# Side-chain changes in a minibinder for a Bacillus cytotoxicus chemotaxis protein

The target was a methyl-accepting chemotaxis protein from Bacillus cytotoxicus.

Target sequence: MGQVATGNLTIRTSYTSKDEQSKESAKEINHLIQSLQQDTQHTVLVMKRGTEKAVEGKESALTAERAMEDINRITSQIQAVSVAAEEISAATEEVNVYPSEVSEN

Starting binder sequence: SADELLALLDEADAMLDKIIDDLDELIAYLDDLDSENAKEAKKLAKKSIKKVKKIKKYVKKIAKAVKDSQ

Modelled complex:
């Protein structure tokens, strides 16, 4: 029993250090996603204002409309990435817990 | 499991690549527009590309850490 506890502690410490690095990276991903959502919302407002001013130029209005469609699609894609980032965070926790539960026995 | 995490990271990386492609397309549309609002939107789009590339860097860092622990 002592042999398992001692060996598991050494392996657990090494694994936990890499897991902490992964958790910090997941945190950075979530912060960057929040910043992207804010920038994307700002882009929507900026282009909405510009599209209203550019309505007179039919060709310019069509290009602005296509730009708005891309911004909306990008917004949806960022939401999907946010969900994926939550799953990554959860999976990172699962990997850490799984080795810890085996080690504690 | 580590395999499940690696699959999620691969999926996220593919989604981030698609976002970069769409941002590049958006910038191309904004280049065709001659307005101050389009210039501001282009600046934001370029800033967003930099942030997406940073996210990709962290995704790869997690994947490397998982692979190295195997």
């Amino acid at each position: 029993m002592g042999q398992v506890a001692t060996g598991n502690l050494t392996i657990r410490t090494s694994y936990t250090s890499k897991d902490e690095q992964s958790k910090e990276s997941a945190k950075e991903i979530n912060h960057l996603i929040q910043s992207l959502q804010q920038d994307t919302q700002h882009t929507v407002l900026v282009m909405k204002r510009g599209t209203e001013k550019a309505v007179e130029g039919k060709e310019s209005a069509l290009t602005a409309e296509r730009a708005m469609e891309d911004i909306n699609r990008i917004t949806s894609q960022i939401q999907a990435v946010s969900v994926a980032a939550e799953e990554i965070s959860a999976a990172t926790e699962e990997v850490n817990v799984y080795p810890s539960e085996v080690s504690e026995n | 499991s580590a395999d499940e995490l690696l699959a999620l990271l691969d999926e996220a990386d593919a989604m981030l690549d698609k976002i970069i492609d769409d941002l590049d397309e958006l910038i191309a549309y904004l280049d065709d527009l001659d307005s101050e609002n389009a210039k501001e939107a282009k600046k934001l789009a370029k800033k967003s590309i930099k942030k997406v590339k940073k996210i990709k860097k962290y995704v790869k860092k997690i994947a490397k850490a998982v692979k190295d622990s195997q």

All structures and changes in binding described here were computed, and none was measured.

## E4D/D22H/L33D

In the starting binder, E4 lay near the like-charged target E94, and loop residue L33 rested on target T63 and A64. Binder D22, in helix 1, formed a salt bridge with target R73, a hydrogen bond with Q77 and a contact with I74. The E4D/D22H/L33D candidate was predicted to engage the target far less strongly than the starting sequence did. It could not be placed reliably. Removing the charge that paired with R73 and putting a carboxylate at a nonpolar contact were both plausible causes.

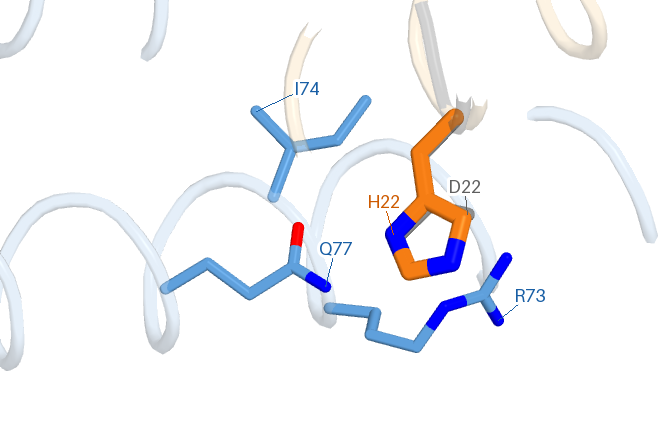
D22H, with the variant laid onto the earlier pose, showing the old side chain in gray, the new one in orange and target R73, I74 and Q77 in blue. Throughout, dashed lines are the polar contacts of just the one model drawn; the description keeps to bonds found in a majority of the models.

## D22E

This change kept the charge of binder D22, the partner of target R73 and Q77, but lengthened the side chain by a methylene. Predicted binding after D22E was reduced, and the parent sequence was kept. No dependable pose emerged, so the new contacts were unknown. Charge alone seemed insufficient, perhaps because the shorter aspartate held its carboxylate at the right distance for both partners.

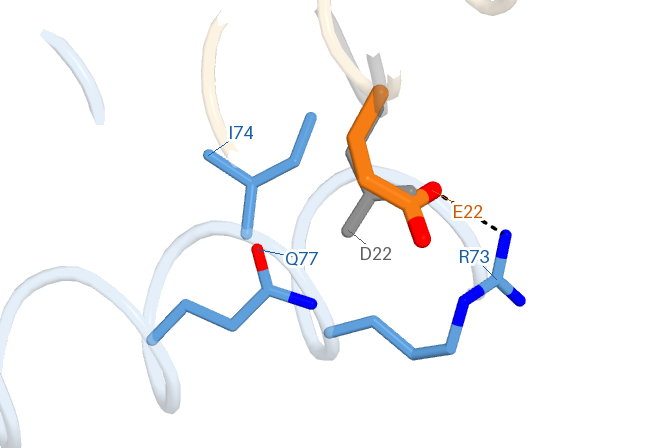
D22E beside target R73, I74 and Q77.

## K18I/L44I

Binder K18, in helix 1, only grazed target Q77, while L44, in helix 2, lay against target H42 and T43. Against the parent sequence, K18I/L44I won on predicted binding, and both changes were carried forward. Binder I18 remained peripheral, whereas I44 contacted target D39 and H42. Binder S48 gained a hydrogen bond to D39, and binder N37 lost one to the backbone of target V46. The branched isoleucine may have seated helix 2 better near D39, although neither change was tested alone.

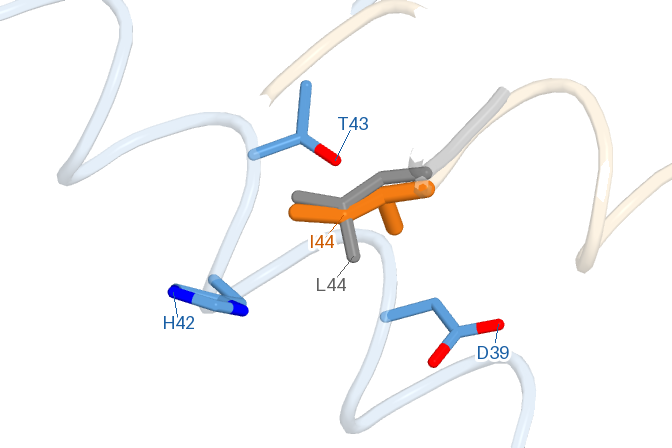
L44I beside target D39, H42 and T43.

## A41W

Binder A41, in helix 2, pressed its methyl group against target M47. With A41W applied, binding was predicted to be greatly reduced, and the change was dropped. The computed placement was unreliable. The helices probably approached too closely here to admit an indole ring.

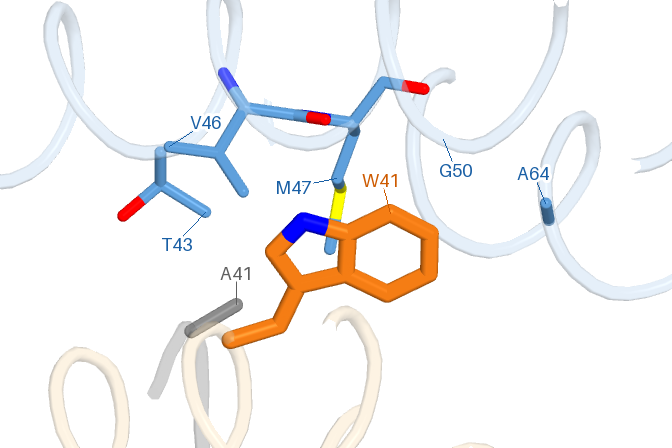
A41W among target T43, V46, M47, G50 and A64.

## L33N

In the parent sequence, binder loop residue L33 covered target S60, T63 and A64. The L33N candidate engaged the target much less strongly in the prediction and was discarded. The asparagine hydrogen-bonded to T63 but no longer covered S60 or A64, and binder E25 and L26 lost interactions with target D70. A polar contact apparently could not replace the leucine's broader packing, which may also have steadied helix 1.

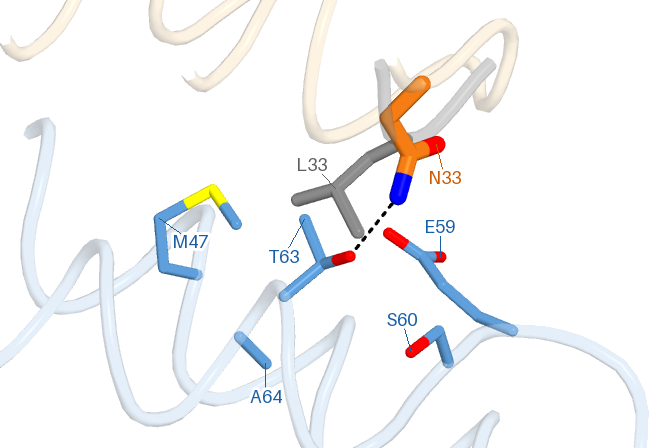
L33N among target M47, E59, S60, T63 and A64.

## L16A

Binder L16, in helix 1, sat against target V81. Computed binding fell after L16A, so the leucine was retained. The alanine made no lasting contact with the target, which suggested that a longer nonpolar side chain was needed to reach the valine.

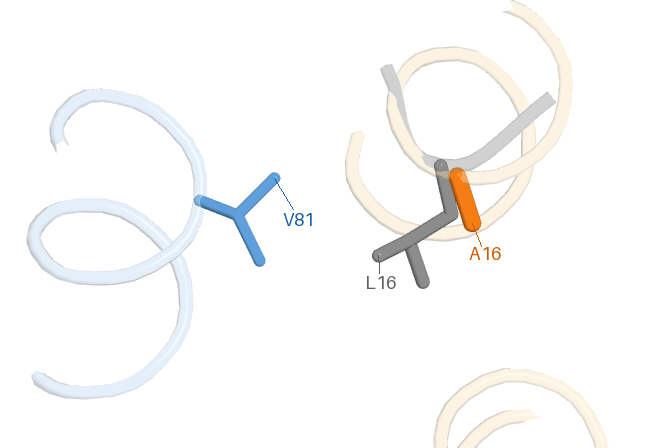
L16A opposite target V81.

## L9P/E25A/L33A

Binder L9 contacted target I88, E25 lay against the like-charged target D70, and L33 spanned target S60, T63 and A64. L9P/E25A/L33A was predicted to lose to the parent sequence by a wide margin and was set aside. Binder P9 and A25 made no persistent contacts, and A33 merely brushed T63. Binder L5 and L26 also lost their contacts with target I88 and I71, respectively. New hydrogen bonds, from binder S35 to target E59 and from binder N37 to the target V46 backbone, did not compensate. Proline probably disturbed helix 1, and the smaller loop residue may have added to the loss.

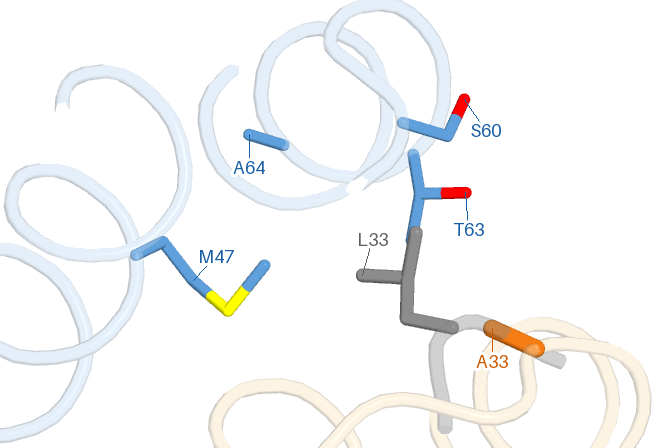
L33A among target M47, S60, T63 and A64.

## Y29F

Binder Y29, in helix 1, lay across target T63, R66, A67 and D70. With Y29F applied, predicted binding dropped sharply, and the tyrosine was kept. The phenylalanine still met T63, R66 and A67 but not D70, and binder E25 and the L26 backbone also lost their interactions with D70. Since only a hydroxyl had been removed, that group probably helped hold this stretch of helix against the aspartate.

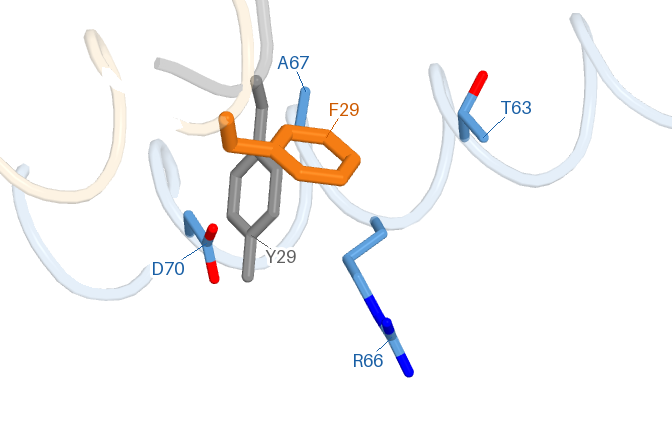
Y29F beside target T63, R66, A67 and D70.

## L5F/I44Q/K51L

Binder L5 touched target I88 and A91, and I44 touched target D39 and H42. Binder K51, in helix 2, ran along target L32, S35 and L36, with a hydrogen bond to S35 and a salt bridge to D39. The L5F/I44Q/K51L candidate was predicted to bind far less strongly than the parent sequence and was not adopted. It yielded no trustworthy pose. Leucine could supply neither of the lysine's polar bonds, but the added bulk at position 5 or polarity at position 44 could also have mattered.

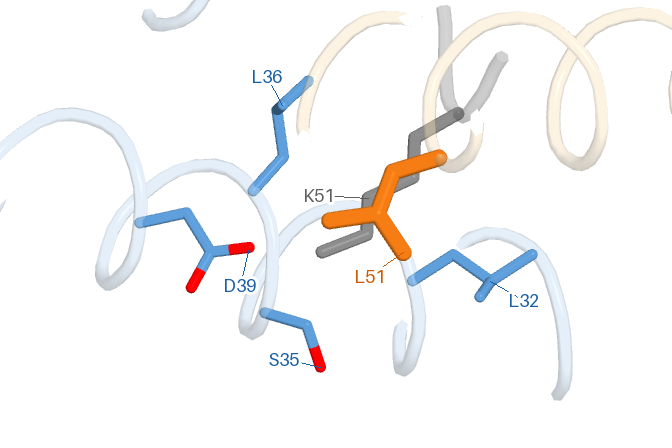
K51L beside target L32, S35, L36 and D39.

## A65N

Binder A65, late in helix 2, made only glancing contact with target K18 and S22. Predicted binding improved greatly after A65N, and this candidate became the parent sequence. The asparagine lay against K18 and hydrogen-bonded to its backbone and to S22. Elsewhere, binder E25 gained a salt bridge with target R73. An amide, able both to donate and to accept hydrogen bonds, appeared to anchor the helix at polar groups that alanine could not use.

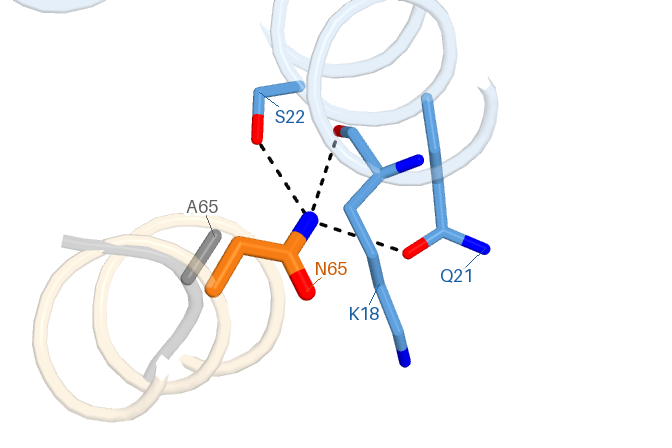
A65N beside target K18, Q21 and S22.

## L8Y/I19L/K51F

In helix 1 of the binder, L8 rested on target E87 and I88, and I19 on target Q77 and I78. Binder K51 made its polar bonds to target S35 and D39. Against the parent sequence, L8Y/I19L/K51F lost heavily on predicted binding and went no further. Its position on the target was uncertain. Loss of the lysine's salt bridge was again a possible cause, inseparable from the altered shapes at positions 8 and 19.

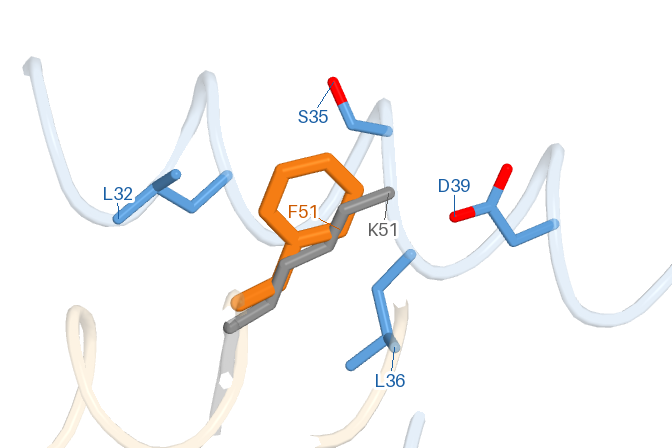
K51F beside target L32, S35, L36 and D39.

## Y29L/V52A/K64A

Binder Y29 covered target T63, R66, A67 and D70, V52 touched target L36, and K64 lay near the like-charged target K18. With Y29L/V52A/K64A applied, binding was expected to be reduced, and the parent sequence stood. Binder L29 missed D70, the backbone hydrogen bond from binder L26 to D70 disappeared, and neither alanine held a target contact. Binder D68 gained a salt bridge with target K18. That gain may have offset some lost packing, although the contacts did not establish why this candidate suffered less than Y29F.

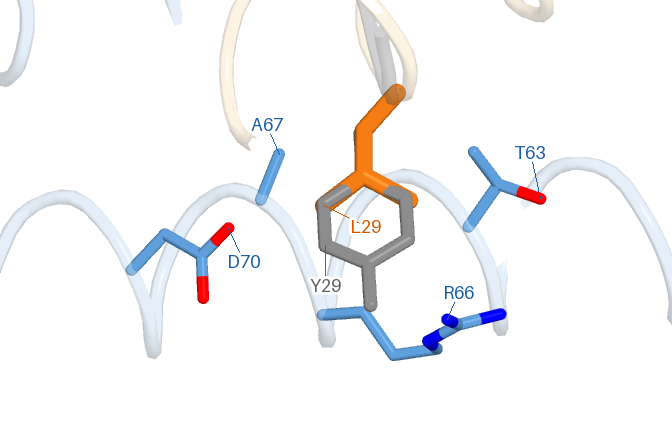
Y29L beside target T63, R66, A67 and D70.

## L8F/K61S

Binder L8 lay against target E87 and I88, and K61, in helix 2, against target Q21. The L8F/K61S candidate engaged the target far less strongly in the model and was rejected. Binder F8 kept E87 but lost I88, while S61 only skimmed target Q21 and S25. The salt bridge from binder D68 to target K18 appeared again, and the binder L26 backbone lost its bond to target D70. The ring may have fitted poorly beside I88, and serine may have been too short to pack on Q21.

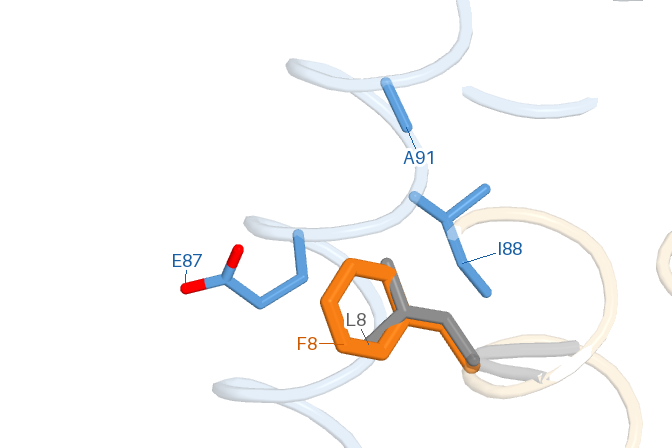
L8F beside target E87, I88 and A91.

## Y29N/N65D

These changes replaced binder Y29, which spanned target T63, R66, A67 and D70, and N65, which hydrogen-bonded to target S22 and the K18 backbone. Computed binding after Y29N/N65D was much reduced, and neither change was kept. The binder shifted on the target. Its N29 touched A67 and hydrogen-bonded to D70 but left T63 and R66, while D65 made only faint contact with target K18, Q21 and S22. A bond to D70 seemed no substitute for the ring's packing, and aspartate lacked the amide's ability to donate a hydrogen bond.

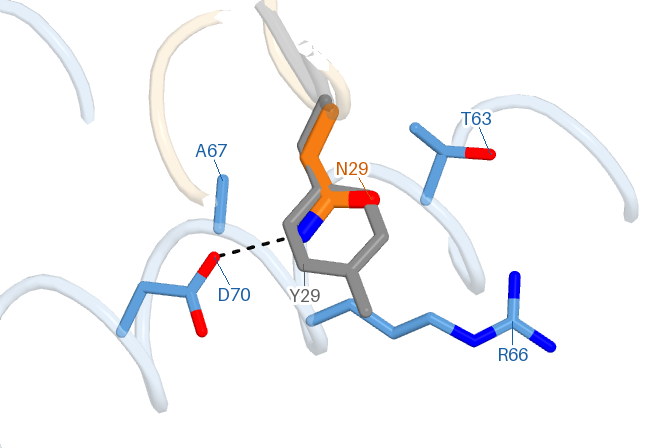
Y29N beside target T63, R66, A67 and D70.

## D3E/D32E/K61I

In helix 1 of the binder, D3 had no stable target contact and D32 scarcely reached target T63. Binder K61 lay against target Q21. D3E/D32E/K61I was predicted to beat the parent sequence on binding, and all three changes were carried forward. Binder E3 stayed clear of the target, E32 packed against and hydrogen-bonded to T63, and I61 preserved the Q21 contact. The glutamate's extra reach offered the most visible explanation, but the isoleucine may also have contributed.

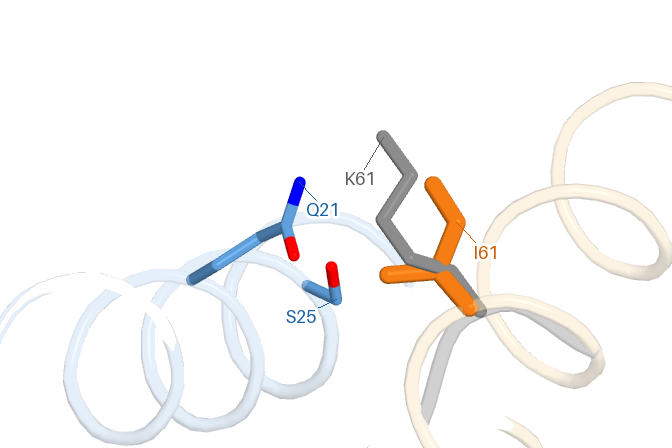
K61I beside target Q21 and S25.

## A2G/D22V/Y58W

Binder A2 was in marginal contact with target V95, and D22 bonded to target R73 and Q77. Binder Y58, in helix 2, lay across target S25, E28, I29 and L32. With A2G/D22V/Y58W applied, predicted binding was greatly reduced, and the candidate was discarded. No reliable complex was obtained. Valine could not make the aspartate's polar bonds, tryptophan may have crowded the tyrosine's site, and glycine may have loosened the start of helix 1.

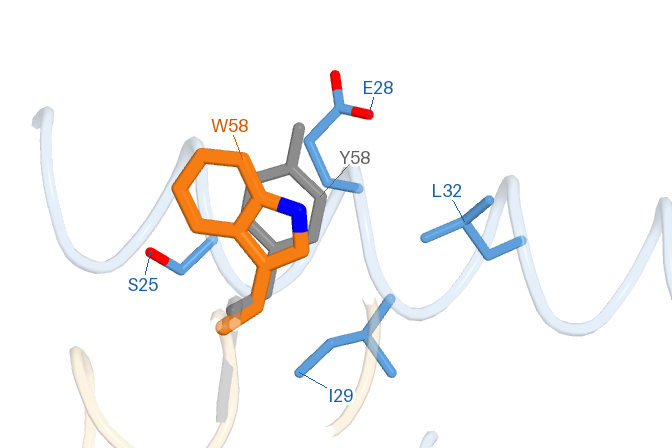
Y58W beside target S25, E28, I29 and L32.

## L8A/M15I/E25P

Binder L8 contacted target E87 and I88, M15 contacted target A80 and V81, and E25 lay against target D70 while pairing with R73. The L8A/M15I/E25P candidate was predicted to engage the target less strongly than the parent sequence did and was not retained. Binder A8 and P25 barely reached the target, whereas I15 kept the methionine's partners and, like binder I18, now packed against target Q77. Binder L26 lost target I74, Y29 lost target T63 and D70, and D22 came near the like-charged D70. Binder D68 again paired with target K18. A proline within helix 1 plausibly distorted this stretch, obscuring the effect of M15I itself.

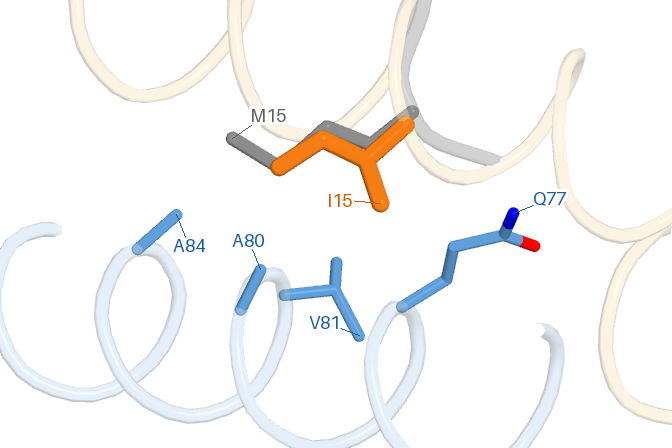
M15I among target Q77, A80, V81 and A84.

## Final design and target preferences

The best design carried D3E/K18I/D32E/L44I/K61I/A65N. It was predicted to bind far better than the starting binder, with a confidently modelled interface.

Final binder sequence: SAEELLALLDEADAMLDIIIDDLDELIAYLDELDSENAKEAKKIAKKSIKKVKKIKKYVKIIAKNVKDSQ

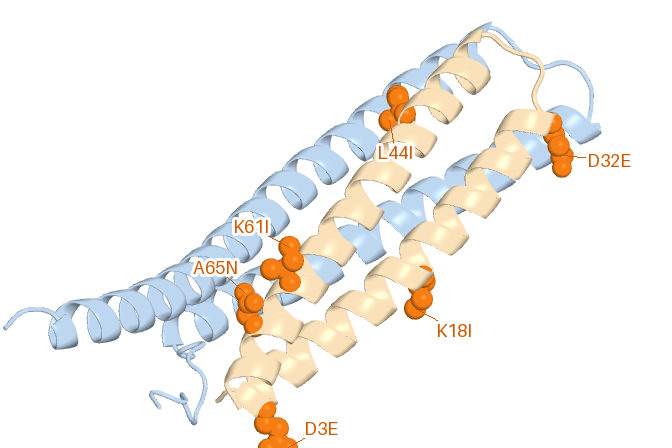
The final complex, with the target in pale blue, the binder in pale orange and side chains that differ from the start as orange spheres.

The predictions favored aliphatic side chains along binder helix 1, where L5, L8, L9, M15, L16, I19, L23 and L26 followed a largely nonpolar target stripe from A91 to A67. Single changes supported a leucine at binder position 16 for target V81, a leucine at 33 for target T63 and A64, and a small residue at 41 opposite target M47. On helix 2, binder V52, I55 and Y58 covered the target's I29, L32 and L36 patch, although none was varied alone.

Polar contacts appeared to require a precise fit. The predictions favored aspartate at binder position 22 for target R73 and Q77, tyrosine at 29 beside target D70, and asparagine at 65 for target S22 and the K18 backbone. Lysine at 51 facing target D39, glutamate at 32 facing target T63, and isoleucines at 44 and 61 were supported only by candidates with several changes.

The predictions argued against trimming the packing leucines, making position 33 polar and placing a large ring at 41. Candidates with proline in helix 1 or an aromatic residue at position 8 also fared worse, though always alongside other changes. The largest predicted gain came from giving a barely engaged position a side chain that could hydrogen-bond to the target while the existing packing stayed intact.